# Side-chain edits in a minibinder against an ArsR-family regulator

The target was a bacterial transcriptional regulator of the ArsR family.

Target sequence: MSVTPLDSCQVTAVHPEKVALTRERIPDEREAGRLAGLFKLLGDPRRARALYALLEAGELCVCDLAASVDVAEASVSQVLRVLRTAGVVESRREGRMVYYRLADGHVRMLLDVSREHARHEGQG

Starting binder sequence: GNEEDEDLYLSPEDRRAHRKALVRTMLIIARFYYNDAANSGDPDPRYLEKLEALMASLRAEIRALQ

Here is the predicted structure of the unmutated complex.
């Protein structure tokens, strides 16, 4: 008795045409990696705290951000590099200081609604 | 693959693709929040309105990045 759809593709592909279209339309591995990296941005508590510190303050230099979130400056610098690379924060130079802020209104709105969502999860 | 350069030195096409991925990610998150809030036992209409505004703005940027 064959438990195996011995051509396992037949069991796992109920709608082959839909599967083919889906394979063509989903992100390739490189794009999927970028998307996954962006999802991870909010999954790290240190990164989240840095983002909300910037939302509250408008902008902060590295040392003030580090003091605000109680984390070493080297760790904050790495967080900001990741966030800047992702397009979530931007920087400006003023003399010898570099100030960071959230990149745009979409990021600010997302952080606002994300915090409100987190409060709603306490319901229940 | 990875480039040796930092992401901030990406070509214009790569920057657009990266921005598009970021905006799509934010839209996915906003849609999740909307569905969760809309299906709650006591939906907050002000919160839903914020989410609708955000989703509309994100969709508009995705269209502009096409």
């Amino acid at each position: 008795m064959s438990v195996t759809p011995l051509d396992s593709c037949q069991v796992t592909a109920v709608h082959p045409e839909k599967v083919a279209l889906t394979r063509e339309r989903i992100p390739d591995e490189r794009e999927a990696g970028r998307l996954a990296g962006l999802f991870k941005l909010l999954g790290d508590p240190r990164r989240a705290r840095a983002l909300y510190a910037l939302l509250e303050a408008g902008e902060l230099c590295v040392c003030d951000l580090a003091a605000s979130v109680d984390v070493a400056e080297a760790s904050v610098s790495q967080v900001l590099r990741v966030l800047r690379t992702a397009g979530v924060v931007e920087s400006r130079r003023e003399g010898r200081m570099v100030y960071y802020r959230l990149a745009d209104g979409h990021v600010r709105m997302l952080l606002d609604v994300s915090r409100e969502h987190a409060r709603h999860e306490g319901q229940g | 693959g990875n480039e040796e350069d930092e992401d901030l030195y990406l070509s214009p096409e790569d920057r657009r693709a990266h921005r598009k991925a970021l905006v799509r990610t934010m839209l996915i998150i906003a849609r999740f929040y909307y569905n969760d809030a809309a299906n709650s036992g006591d939906p907050d209409p002000r919160y839903l309105e914020k989410l609708e505004a955000l989703m509309a703005s994100l969709r508009a940027e995705i269209r502009a990045l096409q």

All structures and binding outcomes described here were computed, not measured.

## Helix 1 and the middle of helix 2

The first mutant, L8E in binder helix 1, was predicted to be neutral. The leucine had made no stable contact with the target, and the glutamate only grazed target R84, without forming a salt bridge. Elsewhere, binder H18 lost its hold on target T85 and A86, while binder S57 settled against target H106. The starting design remained the baseline.

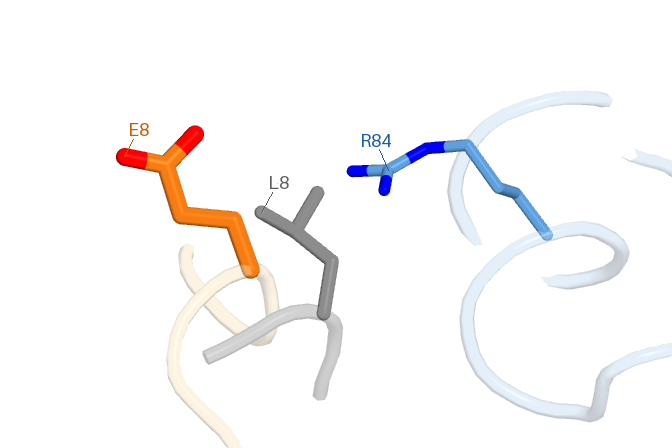
L8E near target R84, with the old binder overlaid on the new pose, the old side chain in gray, the new one in orange and the target residue in blue. Only one of the repeated predictions is pictured each time, with dashes for its possible hydrogen bonds; only those that persist from model to model count as bonds in the text.

Combining E6F in helix 1 with A21D and T25V in helix 2 gave a predicted gain. Like the alanine, D21 rested on target L35, but it added a salt bridge to target R34, despite lying near the like charge of E31. V25 kept the threonine's contacts with target L38 and F39 and also reached L35; trading a hydroxyl for a methyl plausibly suited that greasy patch. F6 merely brushed target R84, and binder H18 lost its hydrogen bond to the backbone of target A86. No single edit could be credited, and all three entered the baseline.

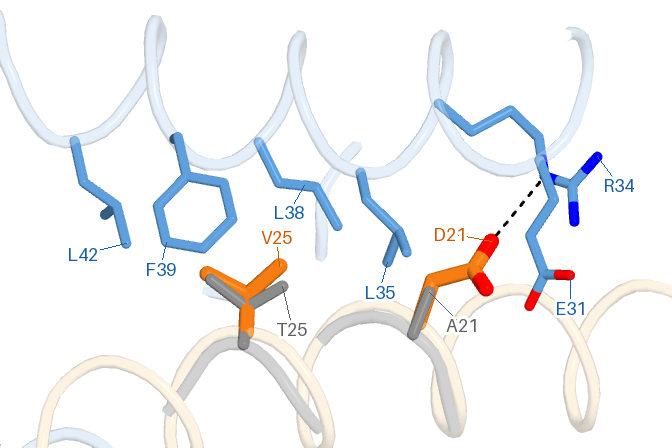
T25V and A21D beside target E31, R34, L35, L38 and F39.

## The center of helix 3

L54F was predicted to boost binding greatly. The leucine had lain against target H106, M109 and L110, and the phenylalanine kept those partners while extending to V113. Nearby, binder K50 gained contact with target M109. The larger ring probably covered a hydrophobic surface that leucine had filled only in part. F54 was carried forward.

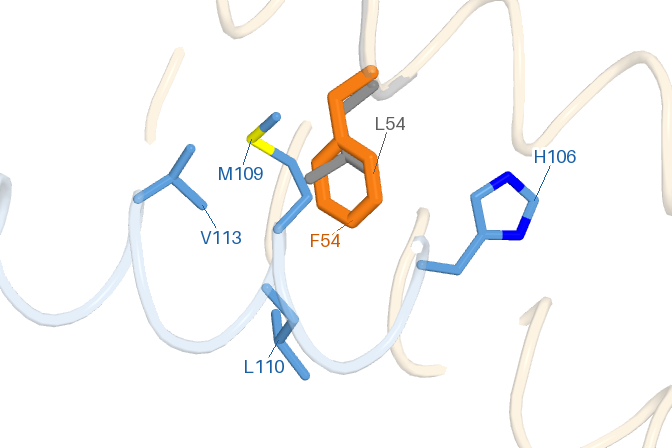
L54F against target H106, M109, L110 and V113.

## The N-terminal end of helix 1

With E3Y, E4L and L8Y together, predicted affinity was essentially unchanged. In the baseline, binder E3 hydrogen-bonded to target Y100, E4 skimmed target R84 and S91, and L8 now leaned on target T85. Neither Y3 nor L4 found a lasting partner, and Y8 made only glancing contact with T85, so the old interactions seemed to be worth little. The edits were not kept.

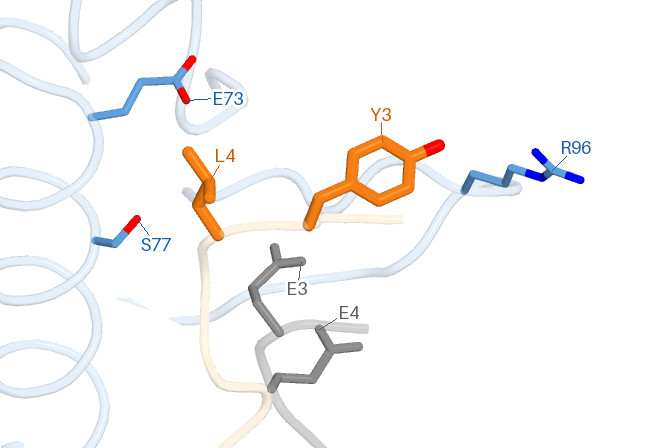
E3Y and E4L with target E73, S77 and R96, the old binder overlaid on the new pose.

The next mutant joined E3A to L10G in the following loop and E61A in helix 3, and was predicted to be neutral. A3 gave up the bond to target Y100, and position 10 had no regular partner before or after. Binder E61 had both hydrogen-bonded to target H106 and rested against it, whereas alanine hardly reached it. That polar contact appeared dispensable, at least in this combination. The baseline stood.

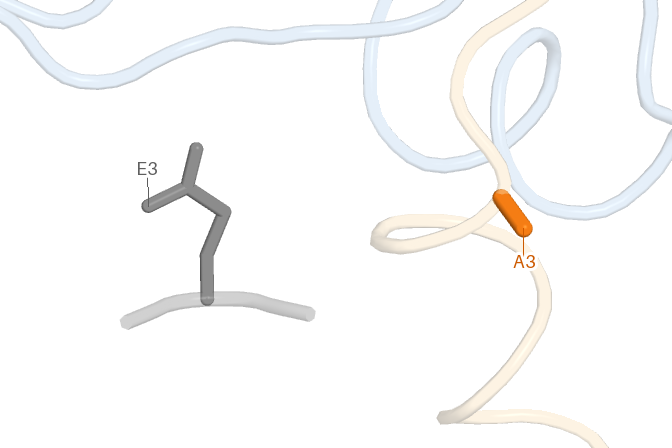
E3A, with the old binder overlaid on the new pose and no target residue near enough to draw.

E3D alone produced neither a predicted gain nor a loss. Aspartate preserved the negative charge on a side chain one methylene shorter, and the hydrogen bond to target Y100 disappeared at no evident cost. E3 was retained.

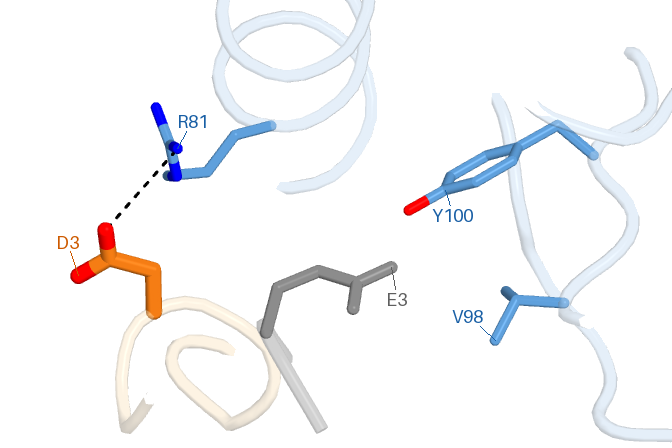
E3D near target R81, V98 and Y100.

Reversing the charge with E3K also left predicted affinity about where it had been. The lysine lost the bond to target Y100 and formed nothing durable in its place. With aromatic, small, acidic and basic replacements all tolerated, binder position 3 looked peripheral, and the baseline did not change.

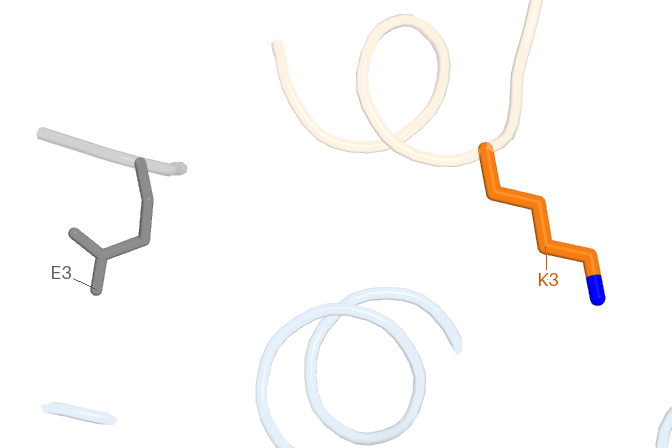
E3K after overlay of the old binder on the new pose, with no target residue in drawing range.

## The helix 2–helix 3 face and its edges

V25I and D36A in helix 2, together with Y47F in helix 3, were predicted to diminish binding. I25 touched target L35, L38 and F39, just as valine had. A36 removed an acid that had sat near target E121 and lightly met H117. F47 lost the tyrosine's hydrogen bond to the backbone of target V113, although its ring stayed against V113, E116 and H120 and also engaged H117. This mutant alone could not show which edit was responsible, and none was kept.

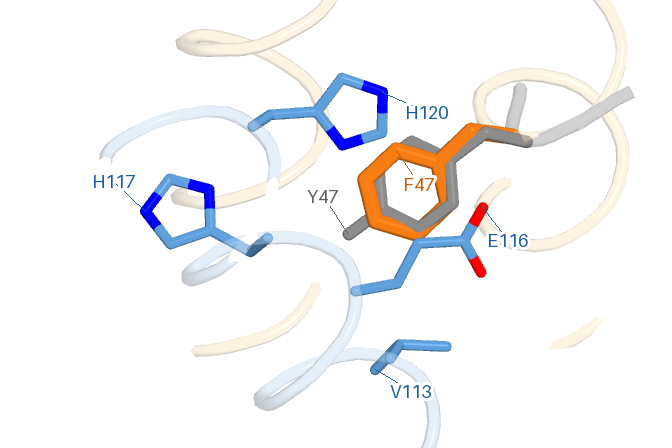
Y47F among target V113, E116, H117 and H120.

Back in helix 1, L8T was level with the baseline by the score. The smaller, more polar threonine no longer reached target T85, suggesting that the leucine's contact there contributed little. L8 stayed.

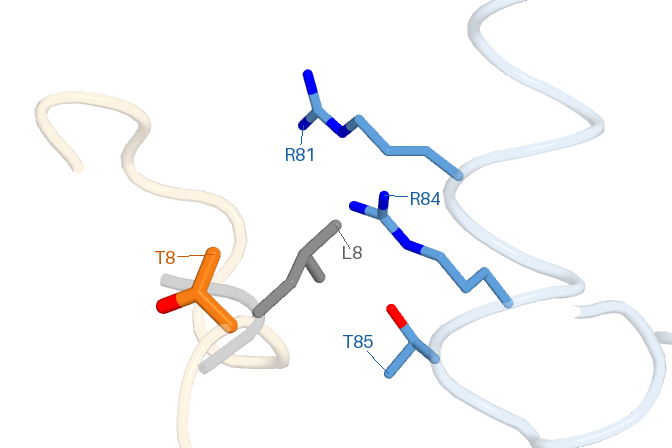
L8T near target R81, R84 and T85.

Y47F on its own was predicted to be neutral. Again the hydrogen bond to the backbone of target V113 went with the hydroxyl, while the ring lay against V113, E116, H117 and H120. The ring therefore seemed to do most of the work. It also followed that the earlier loss probably came from V25I, D36A or the combination of edits, although the contacts did not say how. The baseline kept Y47.

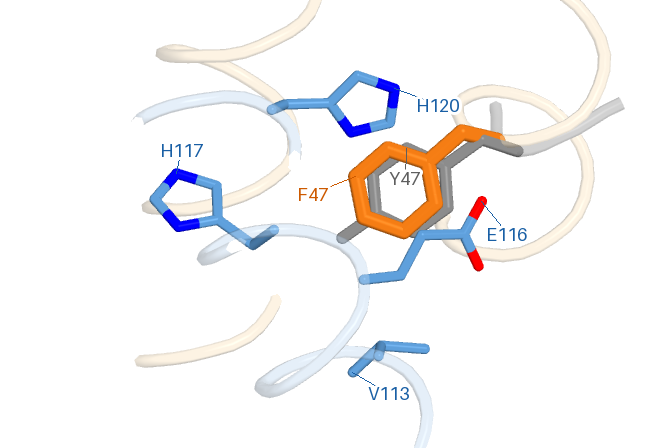
Y47F as a single edit, beside target V113, E116, H117 and H120.

When D21L was introduced in helix 2, predicted affinity decreased. The aspartate had formed a salt bridge with target R34 while resting on L35. Leucine lay against R34, L35 and L38 but could not pair with the charge. In addition, binder V25 lost contact with target L35, and binder M26 with target L110. The extra hydrophobic contact apparently did not repay the lost salt bridge and these shifts, so D21 was retained.

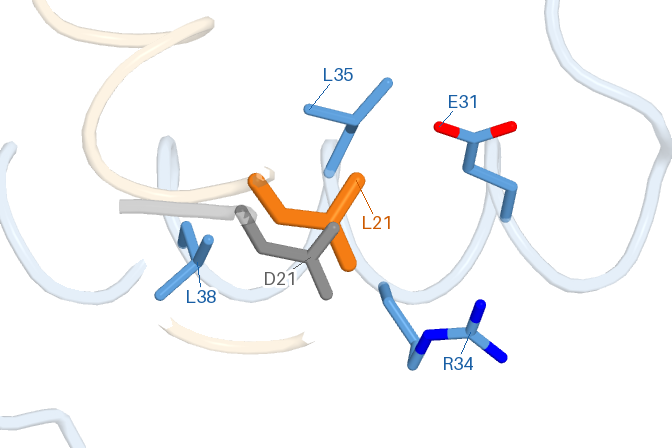
D21L with target E31, R34, L35 and L38.

L51F, in helix 3, brought a large predicted loss. The phenylalanine touched target V113, as the leucine had, and found no new partner. Meanwhile binder Y47 lost both its packing and its backbone hydrogen bond with V113, and binder D44 moved away from target E116. The likely reading was that the ring had no room and pushed this end of the helix out of position. Since Y47F had shown the hydrogen bond to be expendable, disturbed packing was the better suspect. The edit was dropped.

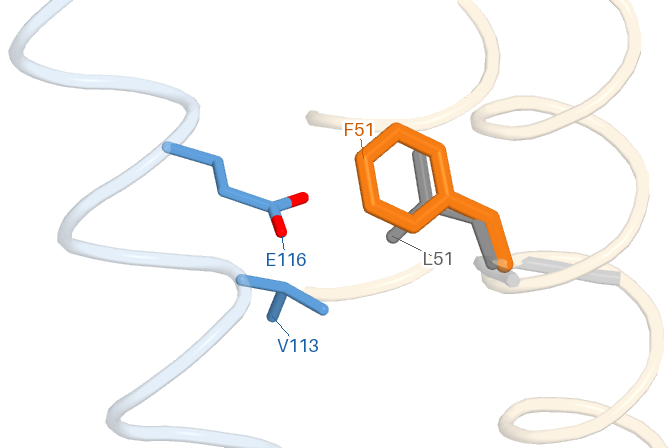
L51F next to target V113 and E116.

A mutant carrying R19K and L22I in helix 2 and F54D in helix 3 was far inferior by the score. In the baseline, binder R19 formed a salt bridge with target D104, L22 touched target V88, and F54 covered target H106, M109, L110 and V113. The mutant could not be placed reliably on the target, so its contacts could not be read. Putting a carboxylate on the largely hydrophobic patch under F54 would be expected to be costly, but the two conservative edits may also have contributed. None was carried forward.

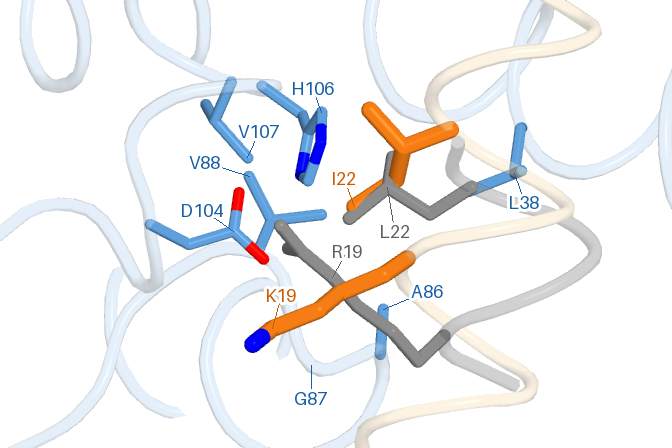
L22I and R19K, with target residues including L38, V88, D104 and H106.

I29M, in helix 2, made no appreciable difference to predicted binding. The flexible methionine met target F39 and L110, as the branched isoleucine had. This site seemed to accept either shape of medium-sized hydrophobic side chain, and I29 remained in the baseline.

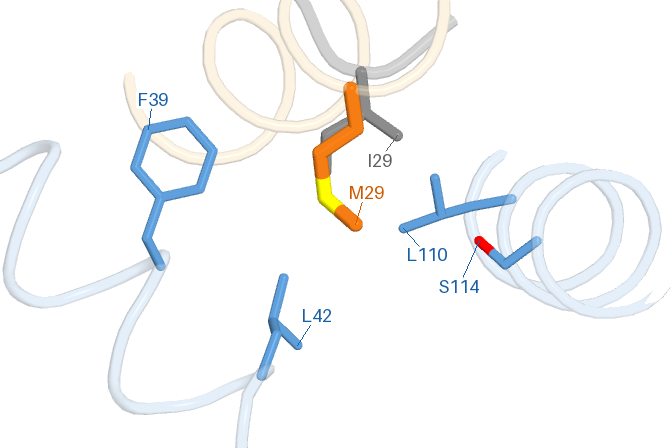
I29M among target F39, L42, L110 and S114.

E4Q, D21N and L58M, one in each helix, were together predicted to be strongly deleterious. Q4 lost the glutamate's faint contacts with target R84 and S91, and M58 sat on target H106 just as leucine had. N21, similar to aspartate in shape but uncharged, lost the salt bridge and only skimmed target R34, L35 and L38. A new hydrogen bond from binder R19 to target H106 did not compensate. The result agreed with D21L in pointing to the charge at position 21, though it did not isolate it. The baseline was unchanged.

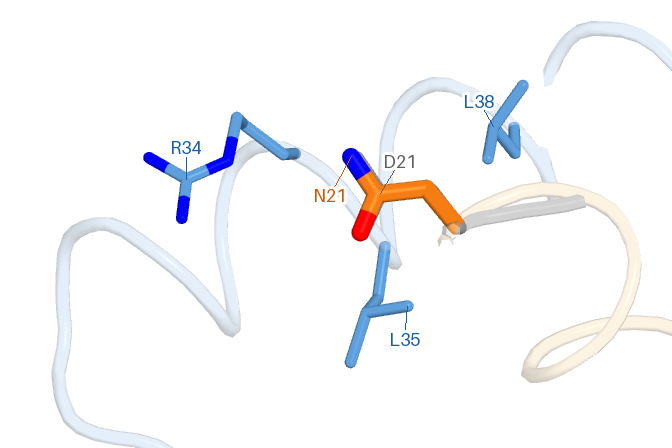
D21N facing target R34, L35 and L38.

With L8I in helix 1, predicted affinity held steady. Isoleucine lost the leucine's contact with target T85, as threonine had, again suggesting that little depended on this position. The edit was not adopted.

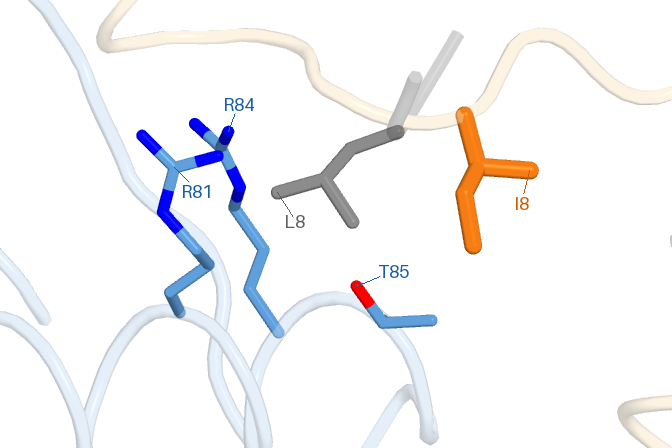
L8I near target R81, R84 and T85.

D21A, R24K and F54L were jointly predicted to diminish binding sharply. In helix 2, K24 preserved the arginine's salt bridge to target E31 and no longer sat close to the like charge of R34. The other two edits restored starting residues. A21 lost the salt bridge to target R34, and L54 fell short of target V113. Binder K50 also left target M109, while binder L22 gained contact with target L38. The loss fitted the single edits at positions 21 and 54, leaving the effect of R24K unresolved. The baseline stood.

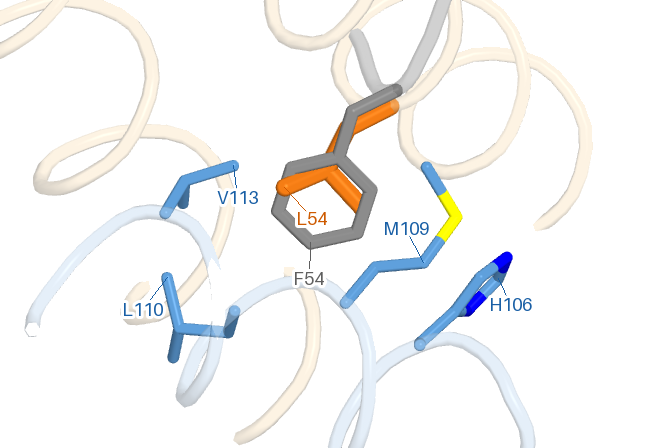
F54L against target H106, M109, L110 and V113.

F6L, in helix 1, was predicted to be neutral. The phenylalanine had no persistent target contact in the baseline, and leucine just brushed target T85. The aromatic ring thus seemed unnecessary for the earlier gain in which E6F had taken part. F6 stayed in place.

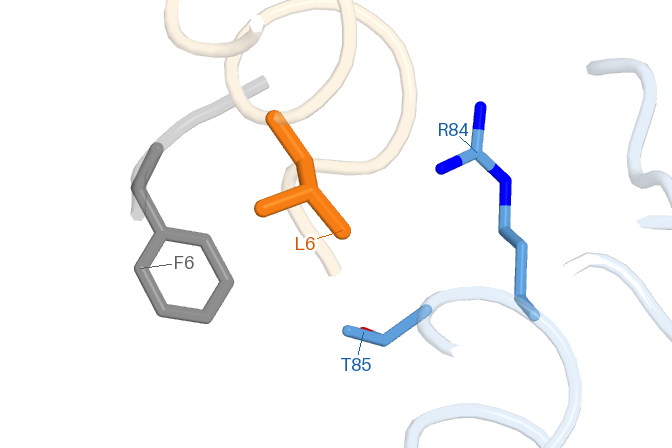
F6L near target R84 and T85, with the old binder overlaid on the new pose.

With M26F in helix 2, predicted affinity increased. The phenylalanine had the same partners as the methionine, target H106, V107 and L110, and binder L22 gained contact with target L38. The unchanged partners offered little explanation, but a broad, rigid ring may have filled the space more snugly than a flexible thioether chain. F26 joined the baseline.

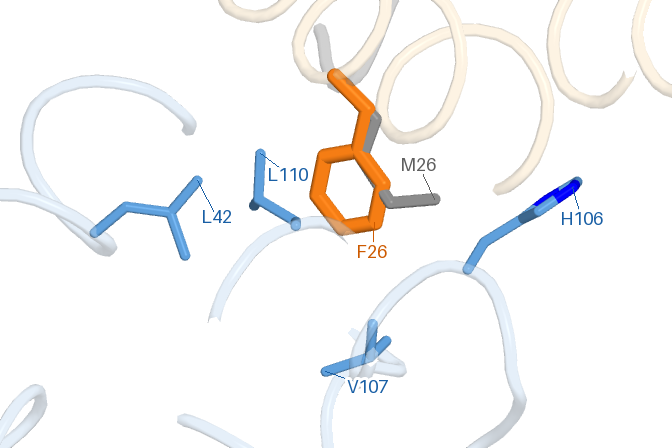
M26F among target L42, H106, V107 and L110.

## The whole interface

The best design carried E6F, A21D, T25V, M26F and L54F. It was far superior to the starting design by the score, and its interface was modelled with confidence.

Final binder sequence: GNEEDFDLYLSPEDRRAHRKDLVRVFLIIARFYYNDAANSGDPDPRYLEKLEAFMASLRAEIRALQ

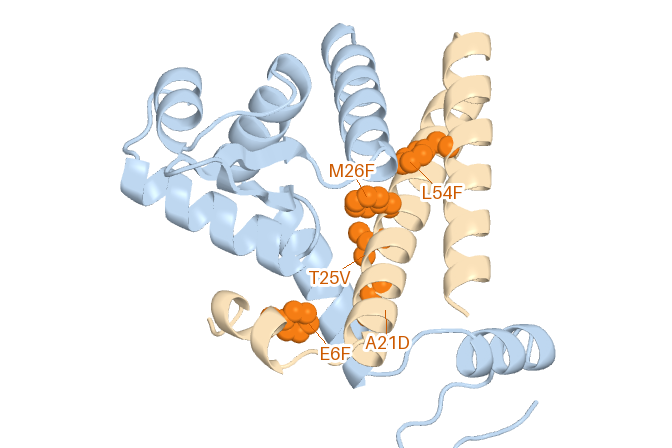
The final complex, with the target in pale blue, the binder in pale orange and the side chains that differ from the start as orange spheres.

The predictions favored a binder whose helices 2 and 3 presented a closely fitted hydrophobic face to target L35, L38 and F39 and to the stretch from H106 to V113. Phenylalanine at binder position 54 gave the clearest benefit, and phenylalanine at 26 added to it. Around them, the favored design had valine at 25 and leucine at 51, while isoleucine or methionine served at 29, and tyrosine or phenylalanine at 47. Binder I28 and Y33 also lay in this face but were never varied.

At the rim, the predictions favored aspartate at binder position 21, paired with target R34. Salt bridges from binder R19 to target D104, R24 to target E31, and K50 to target D112 and E116 were present too, though never tested individually. Positions 3, 6 and 8 in helix 1 showed little preference among the residues tried.

The changes to avoid, by these predictions, were extra bulk at position 51, loss of the acid at 21, and a smaller or probably an acidic residue at 54. The same leucine-to-phenylalanine edit gave a large predicted gain at 54 and a large predicted loss at 51, one helical turn away: at 54 the ring reached more of the target, whereas at 51 it appeared only to displace a neighbor.